The target was a VapC family toxin of a type II toxin-antitoxin system from Acidobacteriota, possibly a single domain of the protein. The site considered here was a largely helical surface mixing charged and hydrophobic side chains.

Target sequence: MGAEVGPQAWPSSHARGGVSPPLETIQKAAHGMIAYLDTHTAIKLVRGGKIGREASRLMRKAELLLAPIALLELEYLFEIGRLTIPGKDLIRKLEHEIGLKLCDLPFPAVAEAALAEKWTRDIFDRLLVAQAKTNGLAPLISADEHIAQHYPRTVW

Starting minibinder, 67 residues: QTPRERLREMSKSELKAFLKRNEKDDSDRGLRLKAFAYFLLRLIAMANGNEKEAKAIFKAAEKAVKF

The predicted pose of the binder on its target:
């Protein structure tokens, strides 16, 4: 089992597909491929910081999504003075430049998935990872090593 | 194949040629495609650690594509 698990998210059964079928699928079906940005990466795309080479390759091929919790985190950063533009304006800029979209998966499903992300107390990170997991174990573009240790589809 | 998909396949030099060829296209669609081409050039510079080039591309995009 197999057991039951899981929905489809990832090739169940087997450690969630360790042979990288999603990677092969991404390369062969680039037009349908998606990837999520974490909050810090969205900021880097507007400000021009360094990004990883695998993240760059994936961003070039995929349709880019943002979890709604990341919009809230961006606005929080603006409110406390760590971001110089409102979060909505940052998202609008990325929507125009690269077609970034807020993901519309139902929050109850994402929140329920986040219950399993017990490796961190940072609810932004729990919800970011849960968002990607709930959407077919989509890649999450993040330079955060703690996230990468706990979500194998983290890309940088 | 959509126009954005075609841009995704372009090399650095092809992206620069696209921007020059469409320099005067100020339609909404033209501006969005130019913004995307600048984004692809920024990704290349950012992945290579070329901070000066990435900043120059950001500035060029701001002058050429206004929101």
């Amino acid at each position: 089992m197999g057991a039951e698990v899981g929905p489809q998210a990832w090739p169940s059964s087997h450690a969630r597909g360790g042979v990288s079928p999603p990677l092969e699928t991404i390369q062969k079906a680039a037009h349908g491929m998606i990837a999520y940005l974490d909050t810090h990466t969205a900021i880097k795309l507007v400000r021009g910081g360094k990004i990883g080479r695998e993240a760059s390759r994936l961003m070039r091929k995929a349709e880019l999504l943002l979890a709604p919790i990341a919009l809230l985190e961006l606005e929080y950063l603006f409110e406390i003075g760590r971001l110089t533009i409102p979060g909505k304006d940052l998202i609008r800029k990325l929507e125009h430049e690269i077609g970034l979209k807020l993901c519309d998966l139902p929050f109850p499903a994402v929140a329920e998935a986040a219950l399993a992300e017990k490796w961190t107390r940072d609810i932004f990170d729990r919800l970011l990872v849960a968002q990607a997991k709930t959407n077919g174990l989509a890649p999450l573009i993040s330079a955060d090593e703690h996230i990468a240790q706990h979500y194998p589809r983290t890309v940088w | 194949q959509t126009p954005r998909e075609r841009l995704r396949e372009m090399s650095k030099s092809e992206l620069k040629a696209f921007l020059k060829r469409n320099e005067k296209d100020d339609s909404d669609r033209g501006l969005r495609l130019k913004a995307f081409a600048y984004f692809l050039l920024r990704l290349i510079a950012m992945a290579n650690g070329n901070e000066k080039e990435a900043k120059a591309i950001f500035k060029a995009a701001e002058k050429a594509v206004k929101f």

Nothing here was measured: every structure and outcome is a prediction. Each variant was made from the best design so far, called the template, and compared with it. Mutations were always in the binder. The first template was the starting design, which could not be placed reliably on the target.

## Variant 1

Mutating arginine 4 to glutamate was predicted to be neutral. This charge reversal in helix 1 left the binding mode unresolved and was not kept.

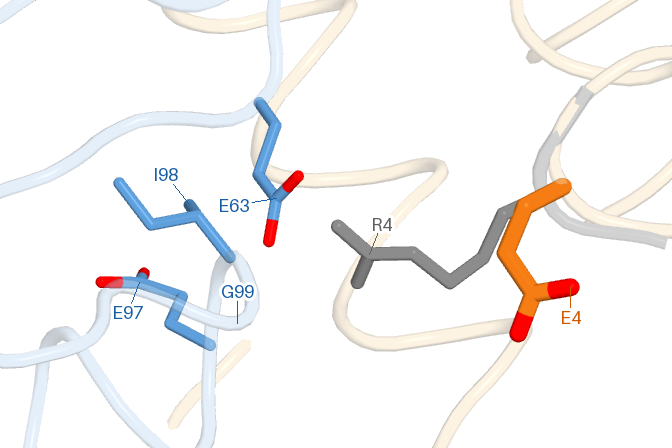
Arginine 4 to glutamate, with the old side chain gray, the new one orange, and target Glu63, Glu97, Ile98 and Gly99 blue. These views use one predicted model apiece and draw its polar contacts as dashes; the text counts only contacts that most of the models share.

## Variant 2

Arginine 8 to tyrosine, arginine 32 to lysine and phenylalanine 67 to glutamate together ranked worse. The mutations lay in helix 1, helix 3 and the C-terminal tail, respectively, and no dependable contacts explained the result.

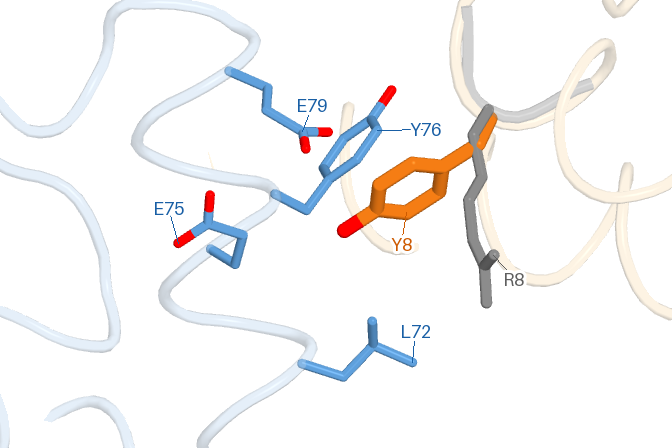
Arginine 8 to tyrosine near target Leu72, Glu75, Tyr76 and Glu79, with the old binder overlaid on the new pose.

## Variant 3

Phenylalanine 39 to glutamate was predicted to impair binding. A charge replaced an aromatic ring on helix 3, possibly removing useful hydrophobic surface, though placement remained uncertain.

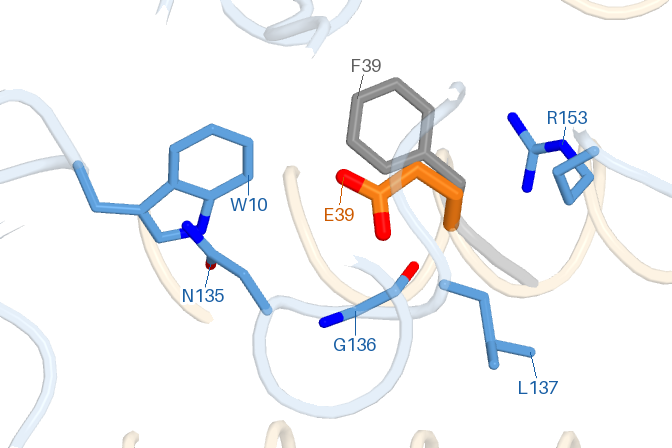
Phenylalanine 39 to glutamate near target Trp10, Leu137 and Arg153, with the old binder overlaid.

## Variant 4

Changing glutamate 5 to alanine left the ranking about the same. Removing this charge from helix 1 did not settle the pose, and the template stayed.

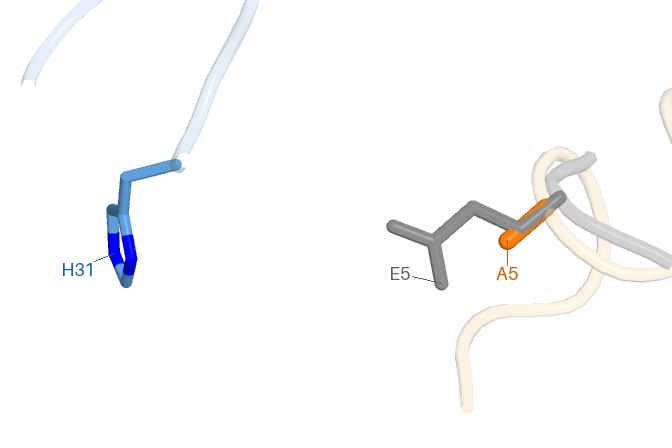
Glutamate 5 to alanine near target His31.

## Variant 5

Serine 11 to glutamate, phenylalanine 39 to aspartate and phenylalanine 67 to valine came out behind in the prediction. The binder gained acidic groups in a loop and helix 3 and lost aromatic rings, but without a reliable pose the cause was unclear.

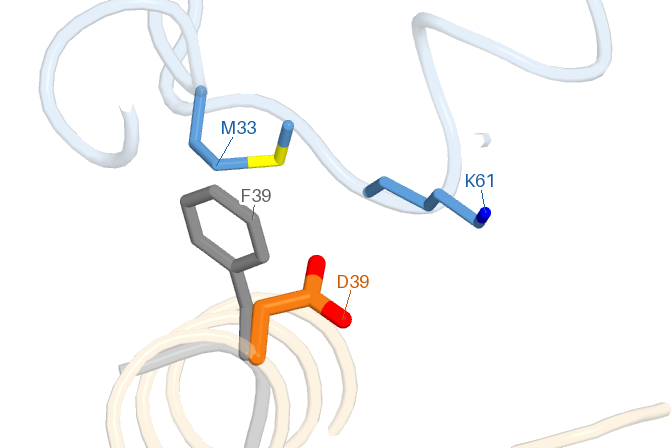
Phenylalanine 39 to aspartate near target Met33 and Lys61, with the old binder overlaid.

## Variant 6

Combining arginine 8 to alanine, phenylalanine 39 to glutamine and alanine 47 to leucine was predicted to be deleterious. Position 39 again became polar, but its effect could not be separated from the others, and placement was still doubtful.

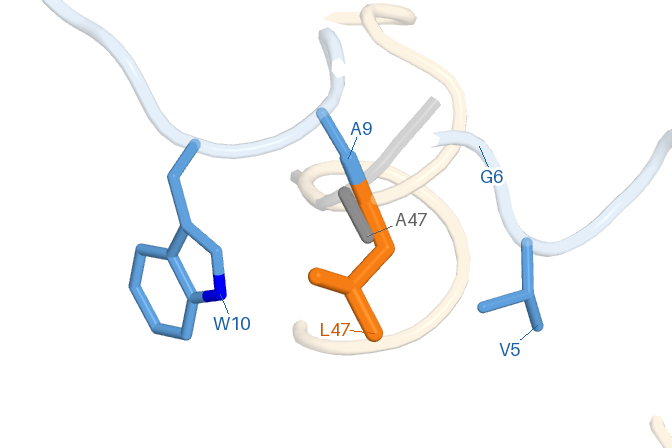
Alanine 47 to leucine near target Val5, Gly6, Ala9 and Trp10, with the old binder overlaid.

## Variant 7

Phenylalanine 39 to methionine ranked worse. No trustworthy contacts were available, but since methionine is also hydrophobic, the ring's shape or rigidity may have mattered.

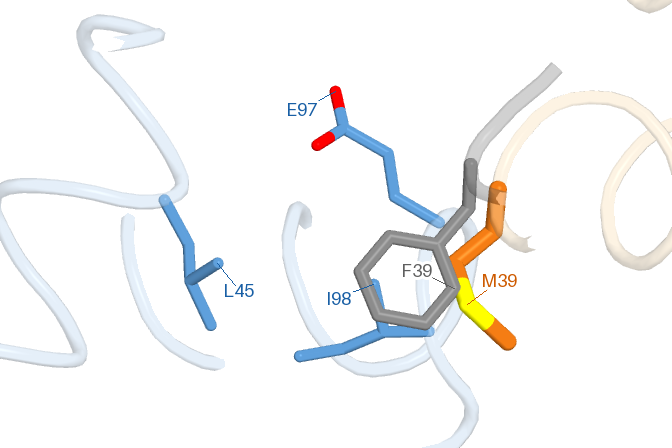
Phenylalanine 39 to methionine near target Leu45, Glu97 and Ile98.

## Variant 8

Lysine 66 to proline was predicted to improve binding, and this variant became the template. The binder now had a well-defined pose, although Pro66, in the tail, only grazed target His96. Proline restricts the backbone and may have steadied neighbouring Phe67, which lay against target Arg92, Lys93 and His96. Removing a positive charge near that basic patch could also have helped.

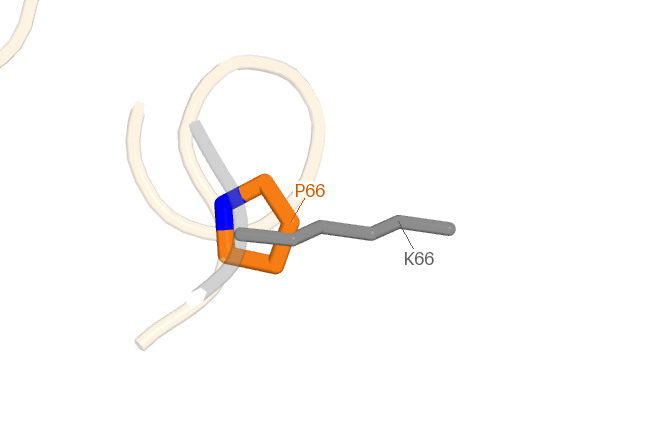
Lysine 66 to proline, with the old binder overlaid and no target residue near enough to draw.

## Variant 9

With leucine 43 to tryptophan, alanine 47 to valine and phenylalanine 67 to leucine, the modelled interface deteriorated. In helix 3, Leu43 had rested on target Met59 and Arg60 and hydrogen-bonded through its backbone to target Ser56, while Ala47 had met target Arg53.

The variant bound in a different pose. Trp43 lay against target Pro106, Pro108 and Ala109, Leu67 met target Lys133, Leu137 and Tyr151, and Val47 had no lasting partner. The bulkier helix 3 residues may not have fitted the earlier site.

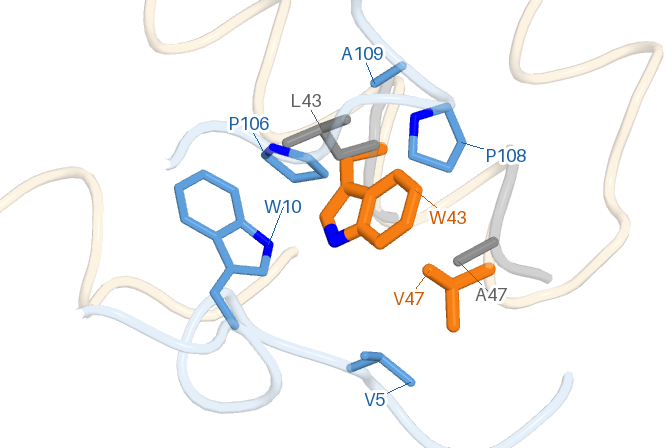
Leucine 43 to tryptophan and alanine 47 to valine near target Val5, Trp10, Pro106, Pro108 and Ala109, with the old binder overlaid.

## Variant 10

Arginine 8 to tyrosine, alanine 47 to valine and glutamate 62 to valine came out far behind in the prediction. Arg8 had contacted target Arg60 and Lys61, hydrogen-bonding to the former's backbone. Ala47 had met target Arg53, and Glu62, in helix 4, had brushed target Lys93. Afterwards the binder could no longer be placed reliably. Loss of the arginine and crowding at position 47 were both plausible causes.

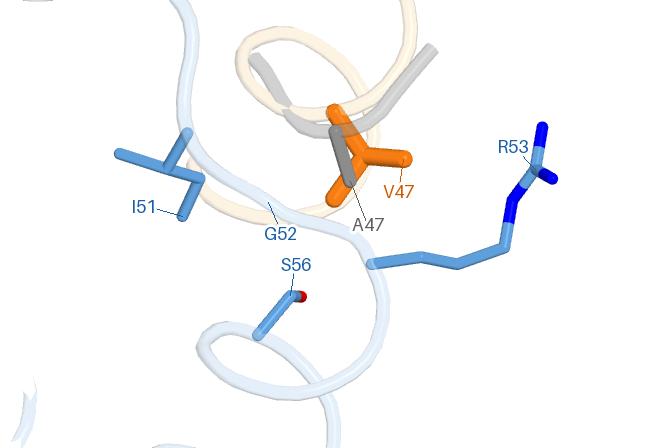
Alanine 47 to valine near target Ile51, Gly52, Arg53 and Ser56.

## Variant 11

With leucine 33 to isoleucine, methionine 46 to leucine and phenylalanine 67 to tyrosine, the modelled interface improved greatly, and all three joined Pro66 in the template. In helix 3, position 33 had no persistent target contact before or after. Met46 had spread over target Lys44, Gly48, Gly49 and Ile51, whereas Leu46 met only Ile51. Tyr67 kept the phenylalanine's partners.

The pose shifted. Binder Arg4 exchanged a hydrogen bond to the backbone of target Ile98 for bonds to those of Glu95 and His96, and settled against Gly99. Binder Phe39 left target Leu45, and binder Arg42 lost its salt bridge to target Glu97. The more compact leucine may have let the helix reseat, but no mutation could be credited alone.

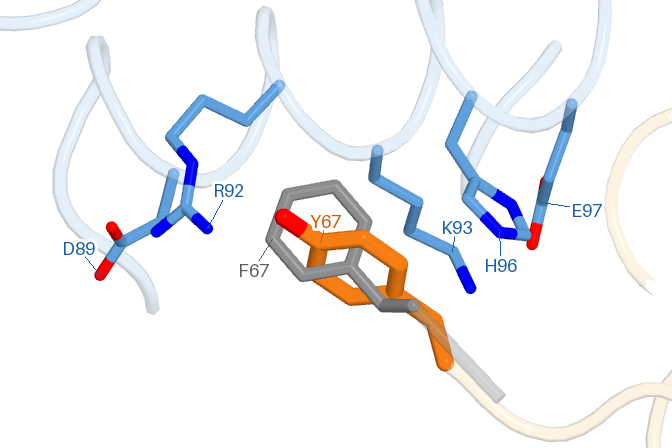
Phenylalanine 67 to tyrosine near target Arg92, Lys93 and His96.

## Variant 12

Aspartate 28 to alanine, phenylalanine 36 to asparagine and alanine 47 to glutamate, all in helix 3, were predicted to impair binding. Position 28 lost a marginal contact with target His96. Asn36 kept the main-chain hydrogen bond with target Glu97 and added a bond to that residue's backbone, but lost the ring's packing on target Ile98. Glu47 lay against target Arg57 and formed a salt bridge with Arg60, replacing the alanine's backbone hydrogen bonds to target Arg53 and Arg57.

Elsewhere, binder Phe39 regained target Leu45, binder Glu5 approached the like-charged target Glu63, and binder Arg8 lost its bonds to the target backbone at Met59, Arg60 and Ala62. The new contacts apparently did not offset the losses.

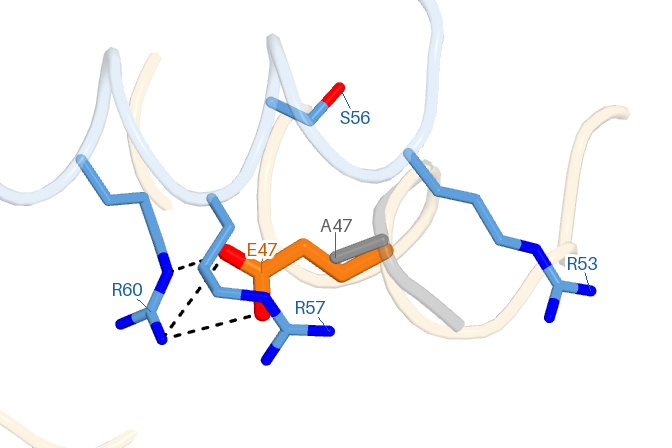
Alanine 47 to glutamate near target Arg53, Ser56, Arg57 and Arg60.

## Variant 13

Reverting tyrosine 67 to phenylalanine was predicted to be neutral, so the template kept tyrosine. The ring retained target Lys93 while losing Arg92 and His96. The hydroxyl thus seemed dispensable, suggesting that the gain in variant 11 owed more to Ile33, Leu46 or both.

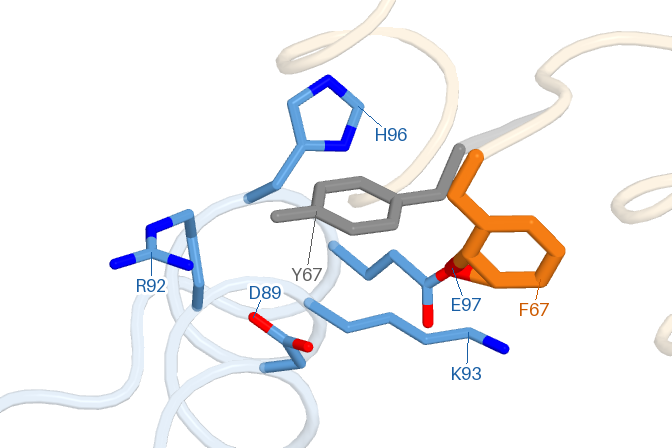
Tyrosine 67 to phenylalanine near target Arg92, Lys93 and His96.

## Variant 14

Leucine 31 to histidine, phenylalanine 36 to arginine and tyrosine 67 to glutamine ranked worse. Position 31, in helix 3, lost a faint contact with target His96. Arg36 bonded to the backbone of target Glu95 in place of the contacts with Glu97 and Ile98, and Gln67 only skimmed target Lys93 and Glu97. Binder Phe39 regained target Leu45, but binder Arg4 and Arg8 lost hydrogen bonds to the target backbone. Replacing hydrophobic side chains with polar ones may have loosened the wider interface.

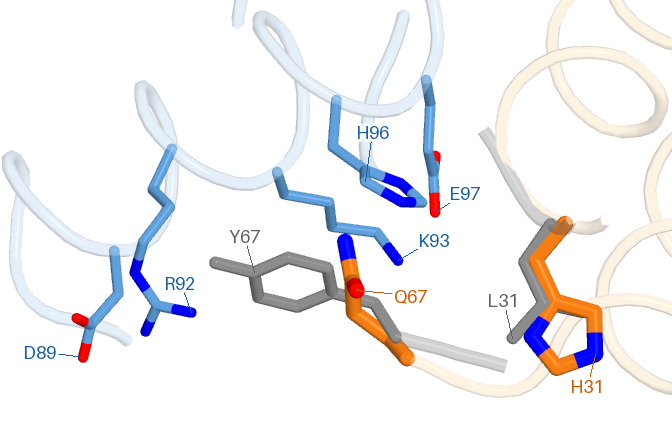
Tyrosine 67 to glutamine and leucine 31 to histidine near target Lys93, His96 and Glu97.

## Variant 15

Serine 11 to aspartate came out level in the prediction and was not kept. Either loop residue only just reached target Arg60, perhaps too peripherally for the opposite charge to help.

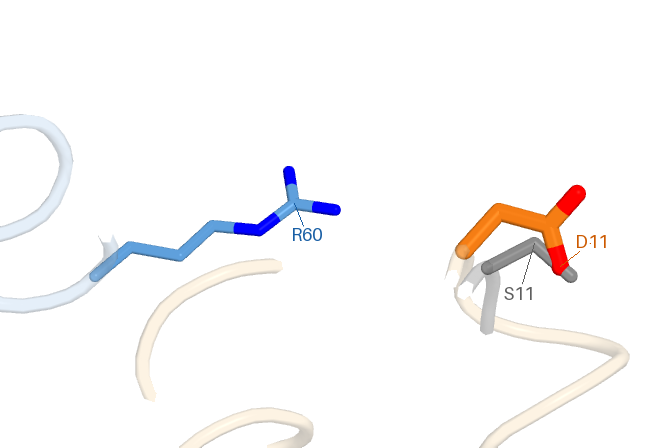
Serine 11 to aspartate near target Arg60.

## Variant 16

Arginine 32 to leucine was predicted to be strongly deleterious. Leucine still lay against target His96 but could not replace the arginine's salt bridge with target Glu95. Binder Arg4 also lost its bond to that glutamate's backbone, and binder Tyr67 came away from target Arg92 and Lys93. The salt bridge probably anchored this end of the interface.

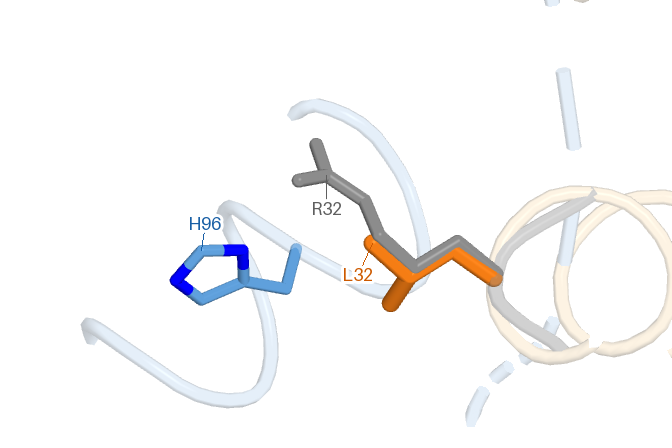
Arginine 32 to leucine near target His96, with the old binder overlaid.

## Variant 17

On changing alanine 35 to valine, the modelled interface deteriorated. Both residues rested on target Glu97, but binder Arg32 lost its salt bridge, Phe36 its main-chain hydrogen bond, and Arg4 its bond to target Glu95. Binder Arg42 gained packing on target Gly48 and a bond to the backbone of Gly49. The branched valine may have nudged helix 3 out of position.

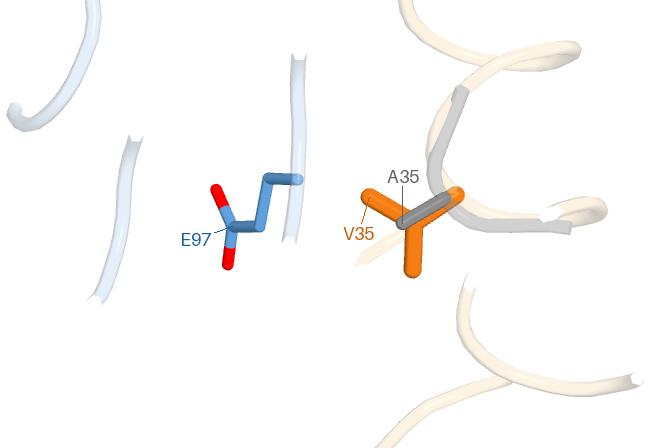
Alanine 35 to valine near target Glu97.

## The resulting design

Variant 11 was the best overall and ranked far better than the start. It carried leucine 33 to isoleucine, methionine 46 to leucine, lysine 66 to proline and phenylalanine 67 to tyrosine.

Final sequence: QTPRERLREMSKSELKAFLKRNEKDDSDRGLRIKAFAYFLLRLIALANGNEKEAKAIFKAAEKAVPY

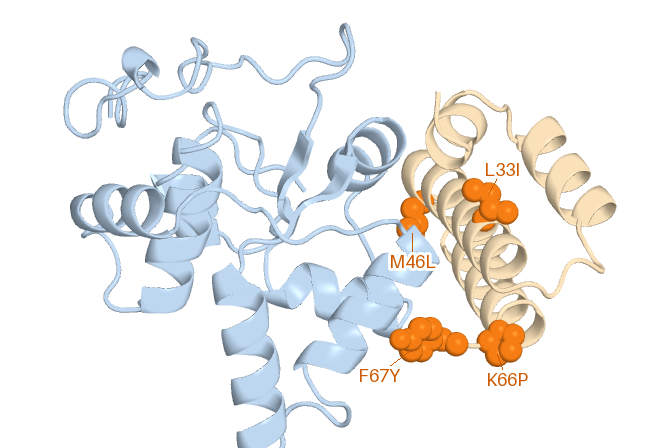
The final complex, with the target pale blue, the binder pale orange and the mutated side chains as orange spheres.

## What the target wants

The predictions favored a hydrophobic face on binder helix 3. Phe36 lay on target Ile98; Phe39 on target Met59, Leu64 and Ile98; Leu40, Leu43 and Ile44 around target Arg60; and Leu46 on target Ile51. From helix 4, Phe58 covered target Val46, Arg47 and Gly48, and Glu51 paired with target Lys50, though neither binder position was varied.

Around that face, the models favored binder arginines: Arg32 for its salt bridge to target Glu95, and Arg4 and Arg8 as hydrogen-bond donors to the target backbone. In the tail they favored Pro66 followed by an aromatic residue, with tyrosine and phenylalanine about equal.

The predictions argued against giving up the Arg32 salt bridge, enlarging Ala35 or, on evidence from the starting design, replacing Phe39. Larger residues at binder positions 43 and 47 and polar replacements for the rings at 36 and 67 also looked unfavorable, although these were tried only alongside other mutations.